Side-chain swaps in an antibody Fv modelled against an Endozoicomonas protein

The target is a nucleotidyltransferase domain-containing protein from unclassified Endozoicomonas, possibly one domain of it.

Target sequence: MFGPPEATLQQIIACLSAFTEISQAAIFGSRAIGTYRAGSDVDIVIWLTTDNPHTVARIAAALDELPTAYLFDLVDYGTITHEPLKAHIDDKAKPLILER

Starting Fv, numbered sequentially along VH and along VL: VH: QVQLTESGPGLVAPSQSLSITCTVSGFKLEYYGIHWVRQPPGKGLEWLVVITSRGYASYNSALKSRLSISKDNSKSQVFLKMNSLQTDDTAMYYCARILKEDYWGQGTTLTVSS VL: DIELTQSPATLSVTPGDSVSLSCRASQSDDPIHHWYQQKSHESPRLLIKYIKELQSGIPSRFSGSGSGTDFTLSINSVETEDFGMYFCQQNYNGQYTFGGGTKLEIK

This is the structural model for those sequences.
Amino acid sequence: MFGPPEATLQQIIACLSAFTEISQAAIFGSRAIGTYRAGSDVDIVIWLTTDNPHTVARIAAALDELPTAYLFDLVDYGTITHEPLKAHIDDKAKPLILER
Amino acid sequence: QVQLTESGPGLVAPSQSLSITCTVSGFKLEYYGIHWVRQPPGKGLEWLVVITSRGYASYNSALKSRLSISKDNSKSQVFLKMNSLQTDDTAMYYCARILKEDYWGQGTTLTVSS
Amino acid sequence: DIELTQSPATLSVTPGDSVSLSCRASQSDDPIHHWYQQKSHESPRLLIKYIKELQSGIPSRFSGSGSGTDFTLSINSVETEDFGMYFCQQNYNGQYTFGGGTKLEIK
């Protein structure tokens, strides 16, 4: 099983692209390295231009509403304290090309 | 069988706080977001807040200073709090799961009056 | 911040008439747009999601259309069970907005 279907990827990209506070986004975790199972969560990391925690919540709400069966785990890169996770993202995350 | 049931105080004095609970059954809160929507008597629907499947909360921007939401996934309960109540907060309050499949509670009436 | 303006506020019709209810958004690029029905003393019920996707159990006389900022709910040959309130609703950037509603009432 590959990463999320192309249609789902485009939905994610379109959703994230509406947020000017996102400077970068990527898929990480099992889907970035090909170890996922069908129906696994989609792990998304975002780089934000703001510290406002309401921004993360707004983005999470928008992703939660996408017309897909997938669940999304959203991580703010700037708040990561777990060094192995940070290293995984830096090394293996698959970038999402946002539309501006 | 999906159900949502609101419970609240019914009558509250101005300047006090509202606490209402949404109890769900037939699904797990870990997989679905829950919304709160209110309807003043004879008026339209006003969205208040969502708590997502993962526990993030997005608030109506006009009301966010007065609202907070939390949930207890193990108890299948979502909790809404609203501070500094005024008479125009009098409304029917609904909890709903509205993404993918539409389910609404029957609502609970809040009256804010002396 | 999206505002939804519904028109008309009240629509008085005879059963058998065909009607269109309008919803205009103050701005929108890619809205998630839905229509709800609310009968007297009931909770709202989803009729149409994603502009035109008719929900299970909703009669085919209901349809939705629109794009950009202009959206329409159409009812072909109104039946007596259709009287009540109709609300449009959009999701945009984690904000959820309802229109003010259109009351469909018997003439």

All structures and effects described here are computed predictions, not measurements.

The first design carries VH Ser58Asp + Leu99Gln. Ser58 grazes target Ala57, Arg58 and Ala61, while Leu99 packs against target Glu65. The pair is predicted to be strongly destabilizing for binding. No reliable pose emerges, so there are no new contacts to explain the loss, and the starting Fv remains the working design.

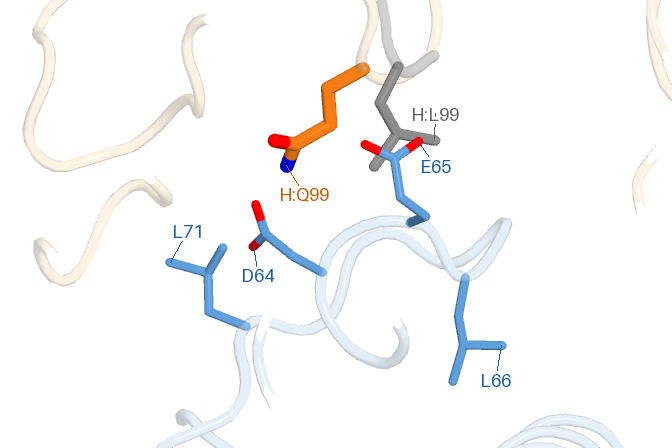
VH Leu99Gln is overlaid on the earlier pose near target Asp64, Glu65 and Leu66, with the old side chain gray, the new one orange and target residues blue. In every panel, a dashed line is a polar contact in that particular model; the description keeps to bonds found in a majority of the models.

In VH Arg54His + Tyr56Ala, the original arginine forms salt bridges with target Asp41 and Asp73 and lies against Leu71. The tyrosine covers target Val56, Ala57 and Ala60 and hydrogen-bonds to the Leu74 backbone. Predicted binding drops sharply, and the Fv cannot be placed with confidence. Histidine is shorter than arginine and mostly uncharged, and alanine has no ring, so two anchors are probably lost at once.

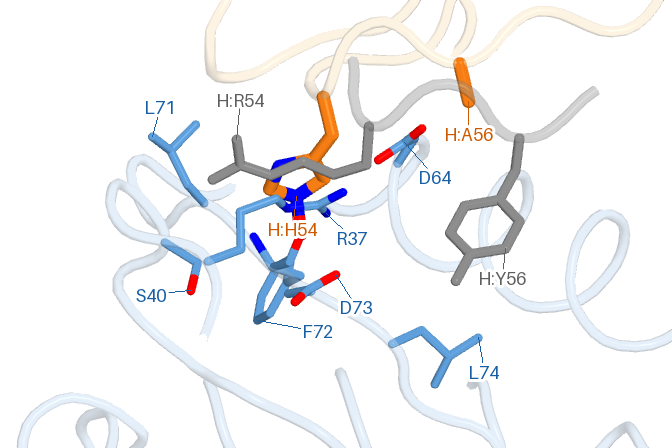
VH Arg54His + Tyr56Ala is shown with target Asp64, Leu71, Asp73 and Leu74.

The next design is VH Arg54Leu + Ala57Val + VL Asn93Tyr. Besides the salt-bridging arginine, it replaces an alanine that brushes target Ala57 and an asparagine that packs on target Phe19 and bonds through its backbone to Arg58. Against the working design, it is predicted to be a far poorer binder, again without a dependable pose. Leucine cannot pair with aspartates, which is a plausible cause, although the other swaps may contribute.

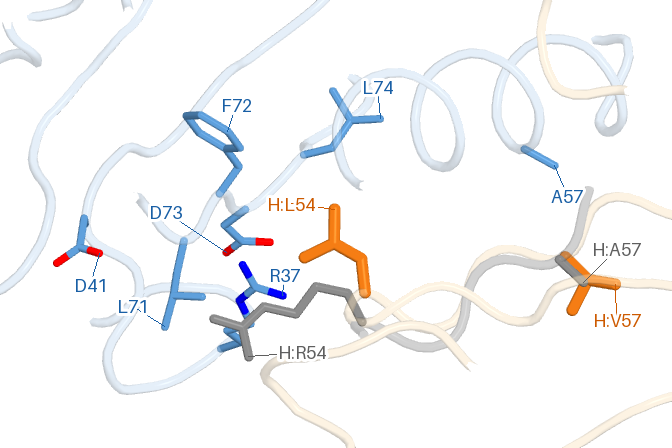
VH Arg54Leu + Ala57Val is shown with target Asp41, Ala57, Leu71 and Asp73.

VH Tyr31Phe + VL Asn93His changes a tyrosine resting on target Leu71 and the same asparagine beside target Phe19 and Arg58. In the model, the Fv now binds more readily, and this becomes the working design. Phe31 keeps the Leu71 contact. His93 retains the contacts of asparagine, packs on target Ala18 and hydrogen-bonds to its backbone. Elsewhere, VH Arg54 reaches target Phe72 and VH Lys64 meets target His54. A ring that can both pack and hydrogen-bond seems to suit position 93, though its effect is not isolated.

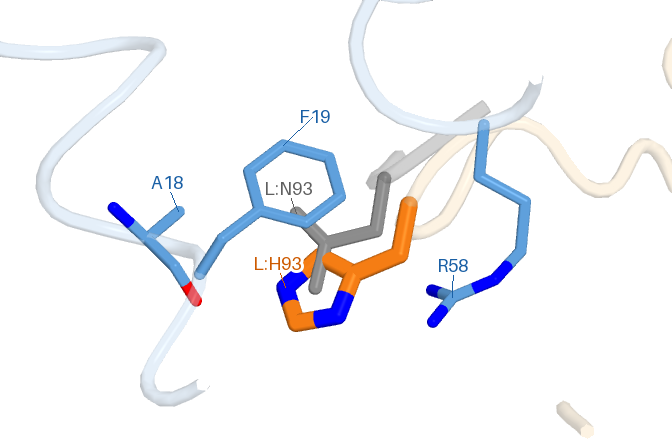
VL Asn93His is shown with target Ala18, Phe19 and Arg58.

VH Ala57Ile + VL Tyr96Phe alters the alanine skimming target Ala57 and a tyrosine that both packs on and hydrogen-bonds to target Glu65. The predicted outcome, relative to the working design, is a loss. Ile57 gains no real contact, while Phe96 packs on target Ala61 and Glu65 without the hydrogen bond. The VH Lys64 contact and the VL His93 bond to target Arg58 also disappear, outweighing or accompanying new packing by VL Tyr50 and Gln95. Either swap could be responsible.

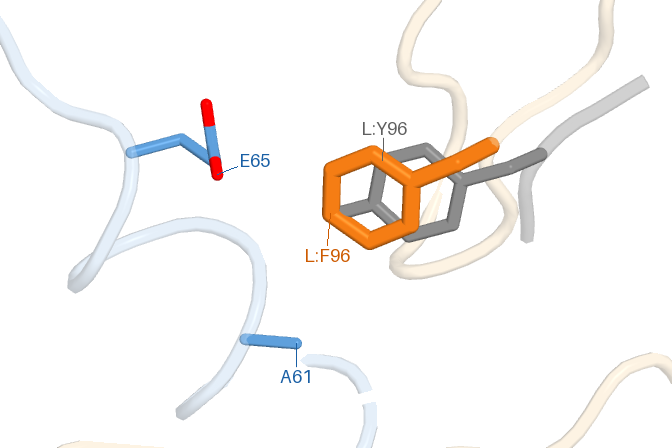
VL Tyr96Phe is shown with target Ala61 and Glu65.

VH Ser53Asn + Arg54Asn replaces a serine whose side chain and backbone hydrogen-bond to target Asp64, along with the arginine bridging target Asp41 and Asp73. The computed verdict is strongly destabilizing, with no credible pose. Asparagine is polar but lacks the charge and reach of arginine. Three different replacements of Arg54 have now accompanied a collapse, which suggests that its salt bridges matter.

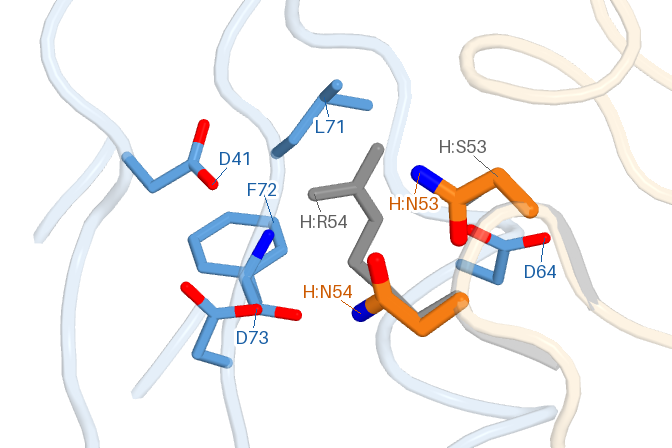
VH Ser53Asn + Arg54Asn is overlaid on the earlier pose with target Asp41, Asp64 and Asp73.

In VH Thr52Ile + Tyr56Asp, the outgoing threonine sits against target Ala61 and Asp64, and the tyrosine lies over target Val56, Ala57 and Ala60. Binding is predicted to fall steeply, and the placement becomes uncertain. Aspartate probably suits this nonpolar face of the helix poorly, and the larger isoleucine may crowd it.

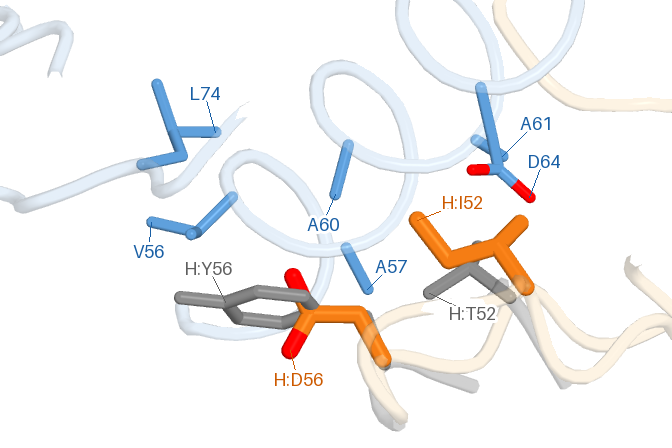
VH Thr52Ile + Tyr56Asp is overlaid on the earlier pose with target Val56, Ala57, Ala60, Ala61 and Asp64.

VH Gly33Leu + VL Gly94Ser adds side chains to two glycines in faint contact with the target, the first at Asp64 and the second at Arg58 and Ala61. The Fv is predicted to be a poorer binder than the working design. Leu33 does pack on target Ala61 and Asp64, and Ser94 bonds to the backbone of target Arg58 and Ala62. However, VH Thr52, VH Arg54 and VL His93 each lose a packing contact, so the added bulk may displace established interactions.

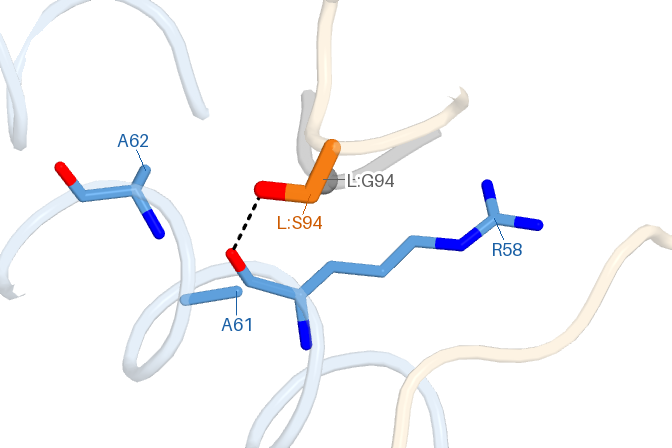
VL Gly94Ser is shown with target Arg58, Ala61 and Ala62.

VH Leu99Pro + VL Tyr96Phe changes two residues that pack on target Glu65, the tyrosine also hydrogen-bonding to it. The Fv is now expected to bind more readily, and both swaps enter the working design. Pro99 and Phe96 still pack on Glu65, and Phe96 adds target Ala61. VL His34 gains a hydrogen bond to Glu65, while VL Tyr50 bonds to its backbone and packs on target Pro67. VH Ser53 loses its backbone bond to target Asp64, and VH Arg54 leaves target Phe72. Since Tyr96Phe fared worse alongside Ala57Ile, its companion swap evidently matters. Proline may shape the loop so that other donors can reach the glutamate.

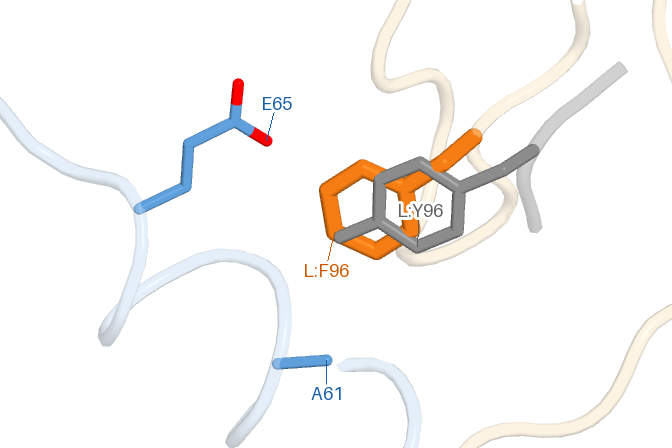
VL Tyr96Phe is shown beside target Ala61 and Glu65.

VL Asp30Arg + His93Asp replaces an aspartate at the fringe of target Ala14 and the histidine engaging target Ala18 and Phe19. The predicted outcome is a large loss. Arg30 only skims the target. Asp93 forms a salt bridge and a backbone hydrogen bond with target Arg58 but abandons Ala18 and Phe19, suggesting that the charge pair is a poor substitute for that packing.

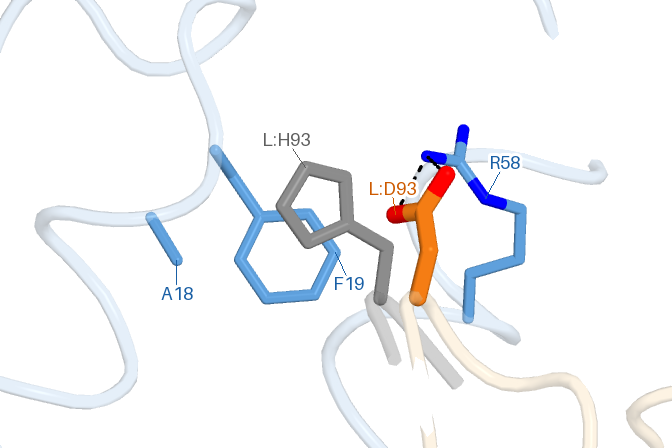
VL His93Asp is shown with target Ala18, Phe19 and Arg58.

VH Ser58Tyr + VL Asp30Tyr + Gln95Glu changes three residues with only glancing contacts, Ser58 and Gln95 near target Arg58 and Asp30 near target Ala14. The combination is predicted to be destabilizing. Tyr58 packs on target Ala57 and Arg58, Tyr30 packs on target Cys15, and Glu95 finds no lasting partner. The pose shifts, and both VH Thr52 and Ser53 lose contact with target Asp64. The new rings may be accommodated at the expense of the central fit.

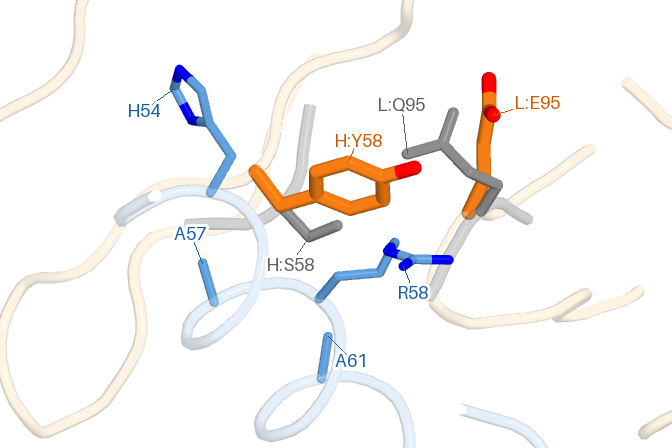
VH Ser58Tyr + VL Gln95Glu is shown with target His54, Ala57, Arg58 and Ala61.

In VL Asp29Tyr + Gln95Gly, the aspartate rests on target Ala18 and the glutamine just reaches target Arg58. Predicted binding stays about level, and the working design is retained. Neither new residue holds a contact, so both positions appear peripheral. Target Glu65 loses its contact with VH Pro99 and its bonds to VL His34 and Tyr50 but gains a bond to VH His35, hinting that its partners can be exchanged.

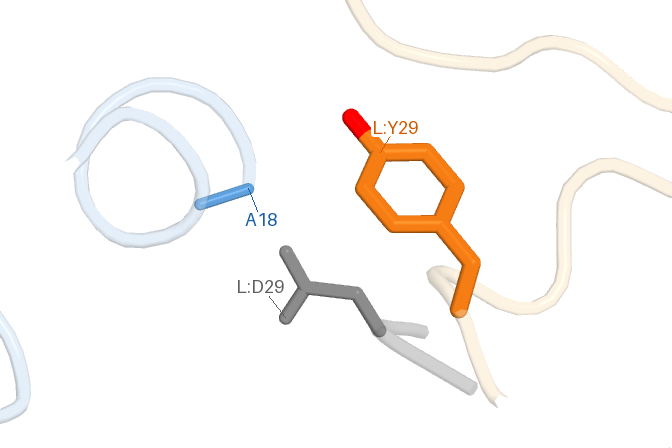
VL Asp29Tyr is shown with target Ala18.

The next design is VH Lys100Leu + VL His34Ala + Tyr50Ser. The lysine hydrogen-bonds to the backbone of target Asp64, Leu66 and Thr68 and packs on Glu65. His34 bonds to target Glu65, and Tyr50 bonds to its backbone and packs on target Pro67. The result is predicted to be a much poorer binder. Leu100 packs on target Glu65 and Pro67, Ala34 and Ser50 lose touch, and the pose moves. Removing so many hydrogen bonds around the end of the helix is the likely cause.

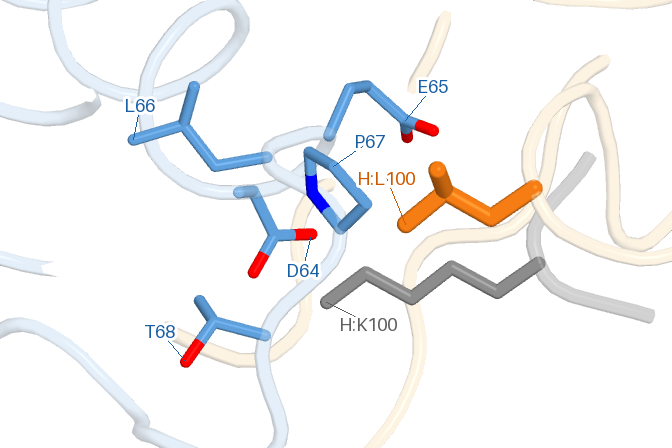
VH Lys100Leu is shown with target Asp64, Glu65, Leu66, Pro67 and Thr68.

VH Lys100Arg + VL Phe96Glu changes that same lysine and the ring lying against target Ala61 and Glu65. The modelled Fv binds much as before, and neither swap is kept. Arg100 preserves all three backbone bonds, probably because either basic side chain can serve the carbonyls exposed where the helix ends. Glu96 puts a negative charge close to target Glu65, and the contacts do not explain why this is tolerated.

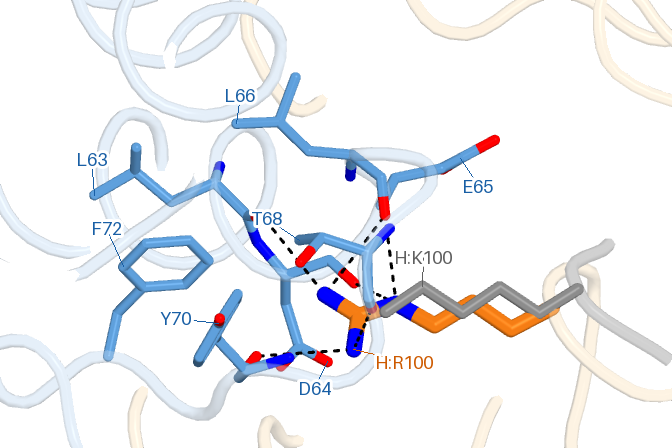
VH Lys100Arg is shown with target Asp64, Glu65, Leu66 and Thr68.

VH Phe31Tyr + Tyr56Phe + VL Asn91Ser restores the original residue beside target Leu71 and changes two others. Tyr56 covers the nonpolar helix face and bonds to the target Leu74 backbone, while Asn91 packs on and bonds to target Glu65. The predicted outcome is a gain, and all three swaps pass into the working design. Tyr31 still meets Leu71, and Ser91 keeps the Glu65 bond. Phe56 holds target Val56, Ala57 and Ala60 without the Leu74 bond, implying that the ring matters more than the hydroxyl. VH Thr52 gains target Ala60 and VL Phe96 loses target Ala61, but the contacts single out no swap as the cause.

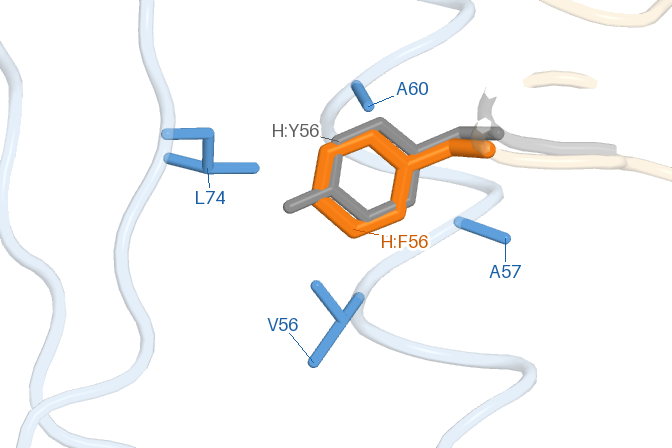
VH Tyr56Phe is shown with target Val56, Ala57, Ala60 and Leu74.

VH Ser53Asn + Ser58Gly + VL Gly94Ala alters three small residues that now touch the target only lightly, Ser53 near target Asp64 and Leu71 and the others near target Arg58 and Ala61. The computed verdict is strongly destabilizing, and no trustworthy pose remains. Such slight contacts do not account for the loss, although limited space or altered loop shape might.

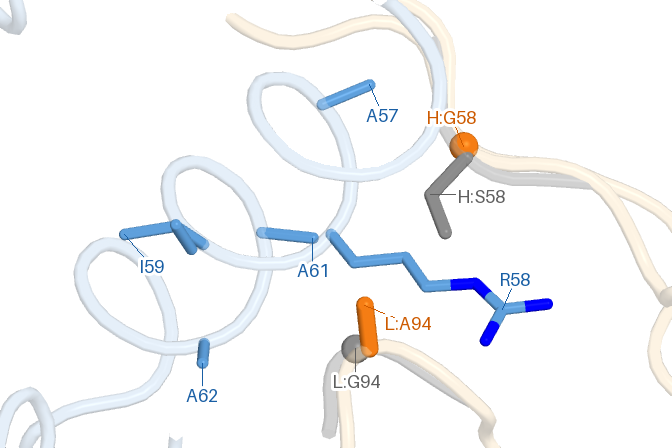
VH Ser58Gly + VL Gly94Ala is overlaid on the earlier pose with target Ala57, Arg58, Ala61 and Ala62.

In VH Pro99Lys + VL His93Ile, the proline packs on target Glu65, and the histidine packs on target Ala18 and Phe19 and bonds to the Ala18 backbone. Predicted binding holds roughly level, leaving the working design unchanged. Lys99 bonds to the backbone of target Asp64, Leu66 and Thr68, largely displacing VH Lys100, so the site seems to need only one cation. Ile93 keeps the packing and bonds through its backbone to target Arg58, suggesting that histidine itself is not essential.

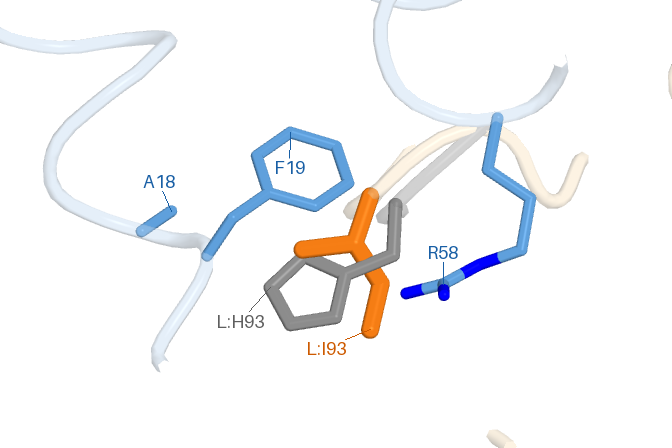
VL His93Ile is shown with target Ala18, Phe19 and Arg58.

VH Thr52Ala + VL Ser91Lys replaces the threonine against target Ala60 and Ala61 and the serine bonded to target Glu65. Against the working design, the Fv is predicted to be a far poorer binder, with no well-defined pose. Alanine offers less packing surface, and lysine, despite its complementary charge, may be too long for the space beside the glutamate.

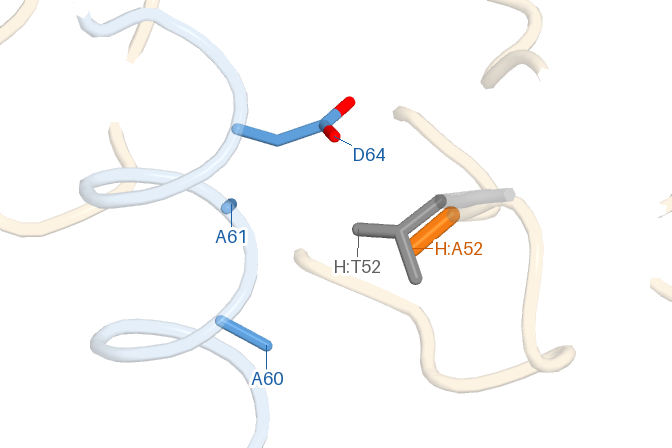
VH Thr52Ala is overlaid on the earlier pose with target Ala60, Ala61 and Asp64.

The best design overall is therefore the one completed by VH Phe31Tyr + Tyr56Phe + VL Asn91Ser. It differs from the start by VH Tyr56Phe + Leu99Pro + VL Asn91Ser + Asn93His + Tyr96Phe, has a confidently modelled interface and is predicted to bind far better.

Its sequence is: VH: QVQLTESGPGLVAPSQSLSITCTVSGFKLEYYGIHWVRQPPGKGLEWLVVITSRGFASYNSALKSRLSISKDNSKSQVFLKMNSLQTDDTAMYYCARIPKEDYWGQGTTLTVSS VL: DIELTQSPATLSVTPGDSVSLSCRASQSDDPIHHWYQQKSHESPRLLIKYIKELQSGIPSRFSGSGSGTDFTLSINSVETEDFGMYFCQQSYHGQFTFGGGTKLEIK

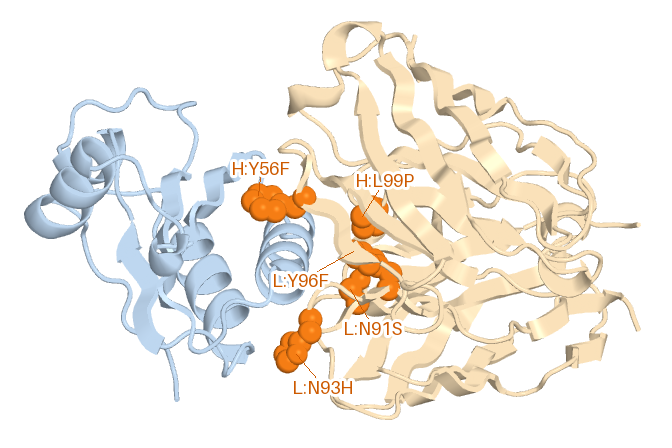
The whole final complex is shown with the target pale blue, the Fv pale orange and side chains differing from the start as orange spheres.

The predictions favor a binder that holds the target helix and the loop and strand following it. Arginine at VH 54 pairs with target Asp41 and Asp73, aromatic rings at VH 56 and VH 31 cover the nonpolar helix face and target Leu71, and threonine at VH 52 fits against target Ala60 and Ala61. A basic side chain at VH 100, or alternatively 99, caps the end of the helix. Target Glu65 is best served by neutral hydrogen-bond donors at VL 34, 50 and 91, with VH Pro99 and VL Phe96 packed alongside. At VL 93, histidine or isoleucine covers target Ala18 and Phe19.

Because swaps were made in groups, the cautions are inferences. The predictions disfavor replacing VH Arg54, removing the ring at VH 56, stripping the donors around target Glu65, and placing aspartate at VL 93 or lysine at VL 91. They also favor leaving the small residues at VH 33, 52, 53, 57 and 58 and VL 94 alone, since every design that changed them is predicted to bind less well, even when it made new contacts.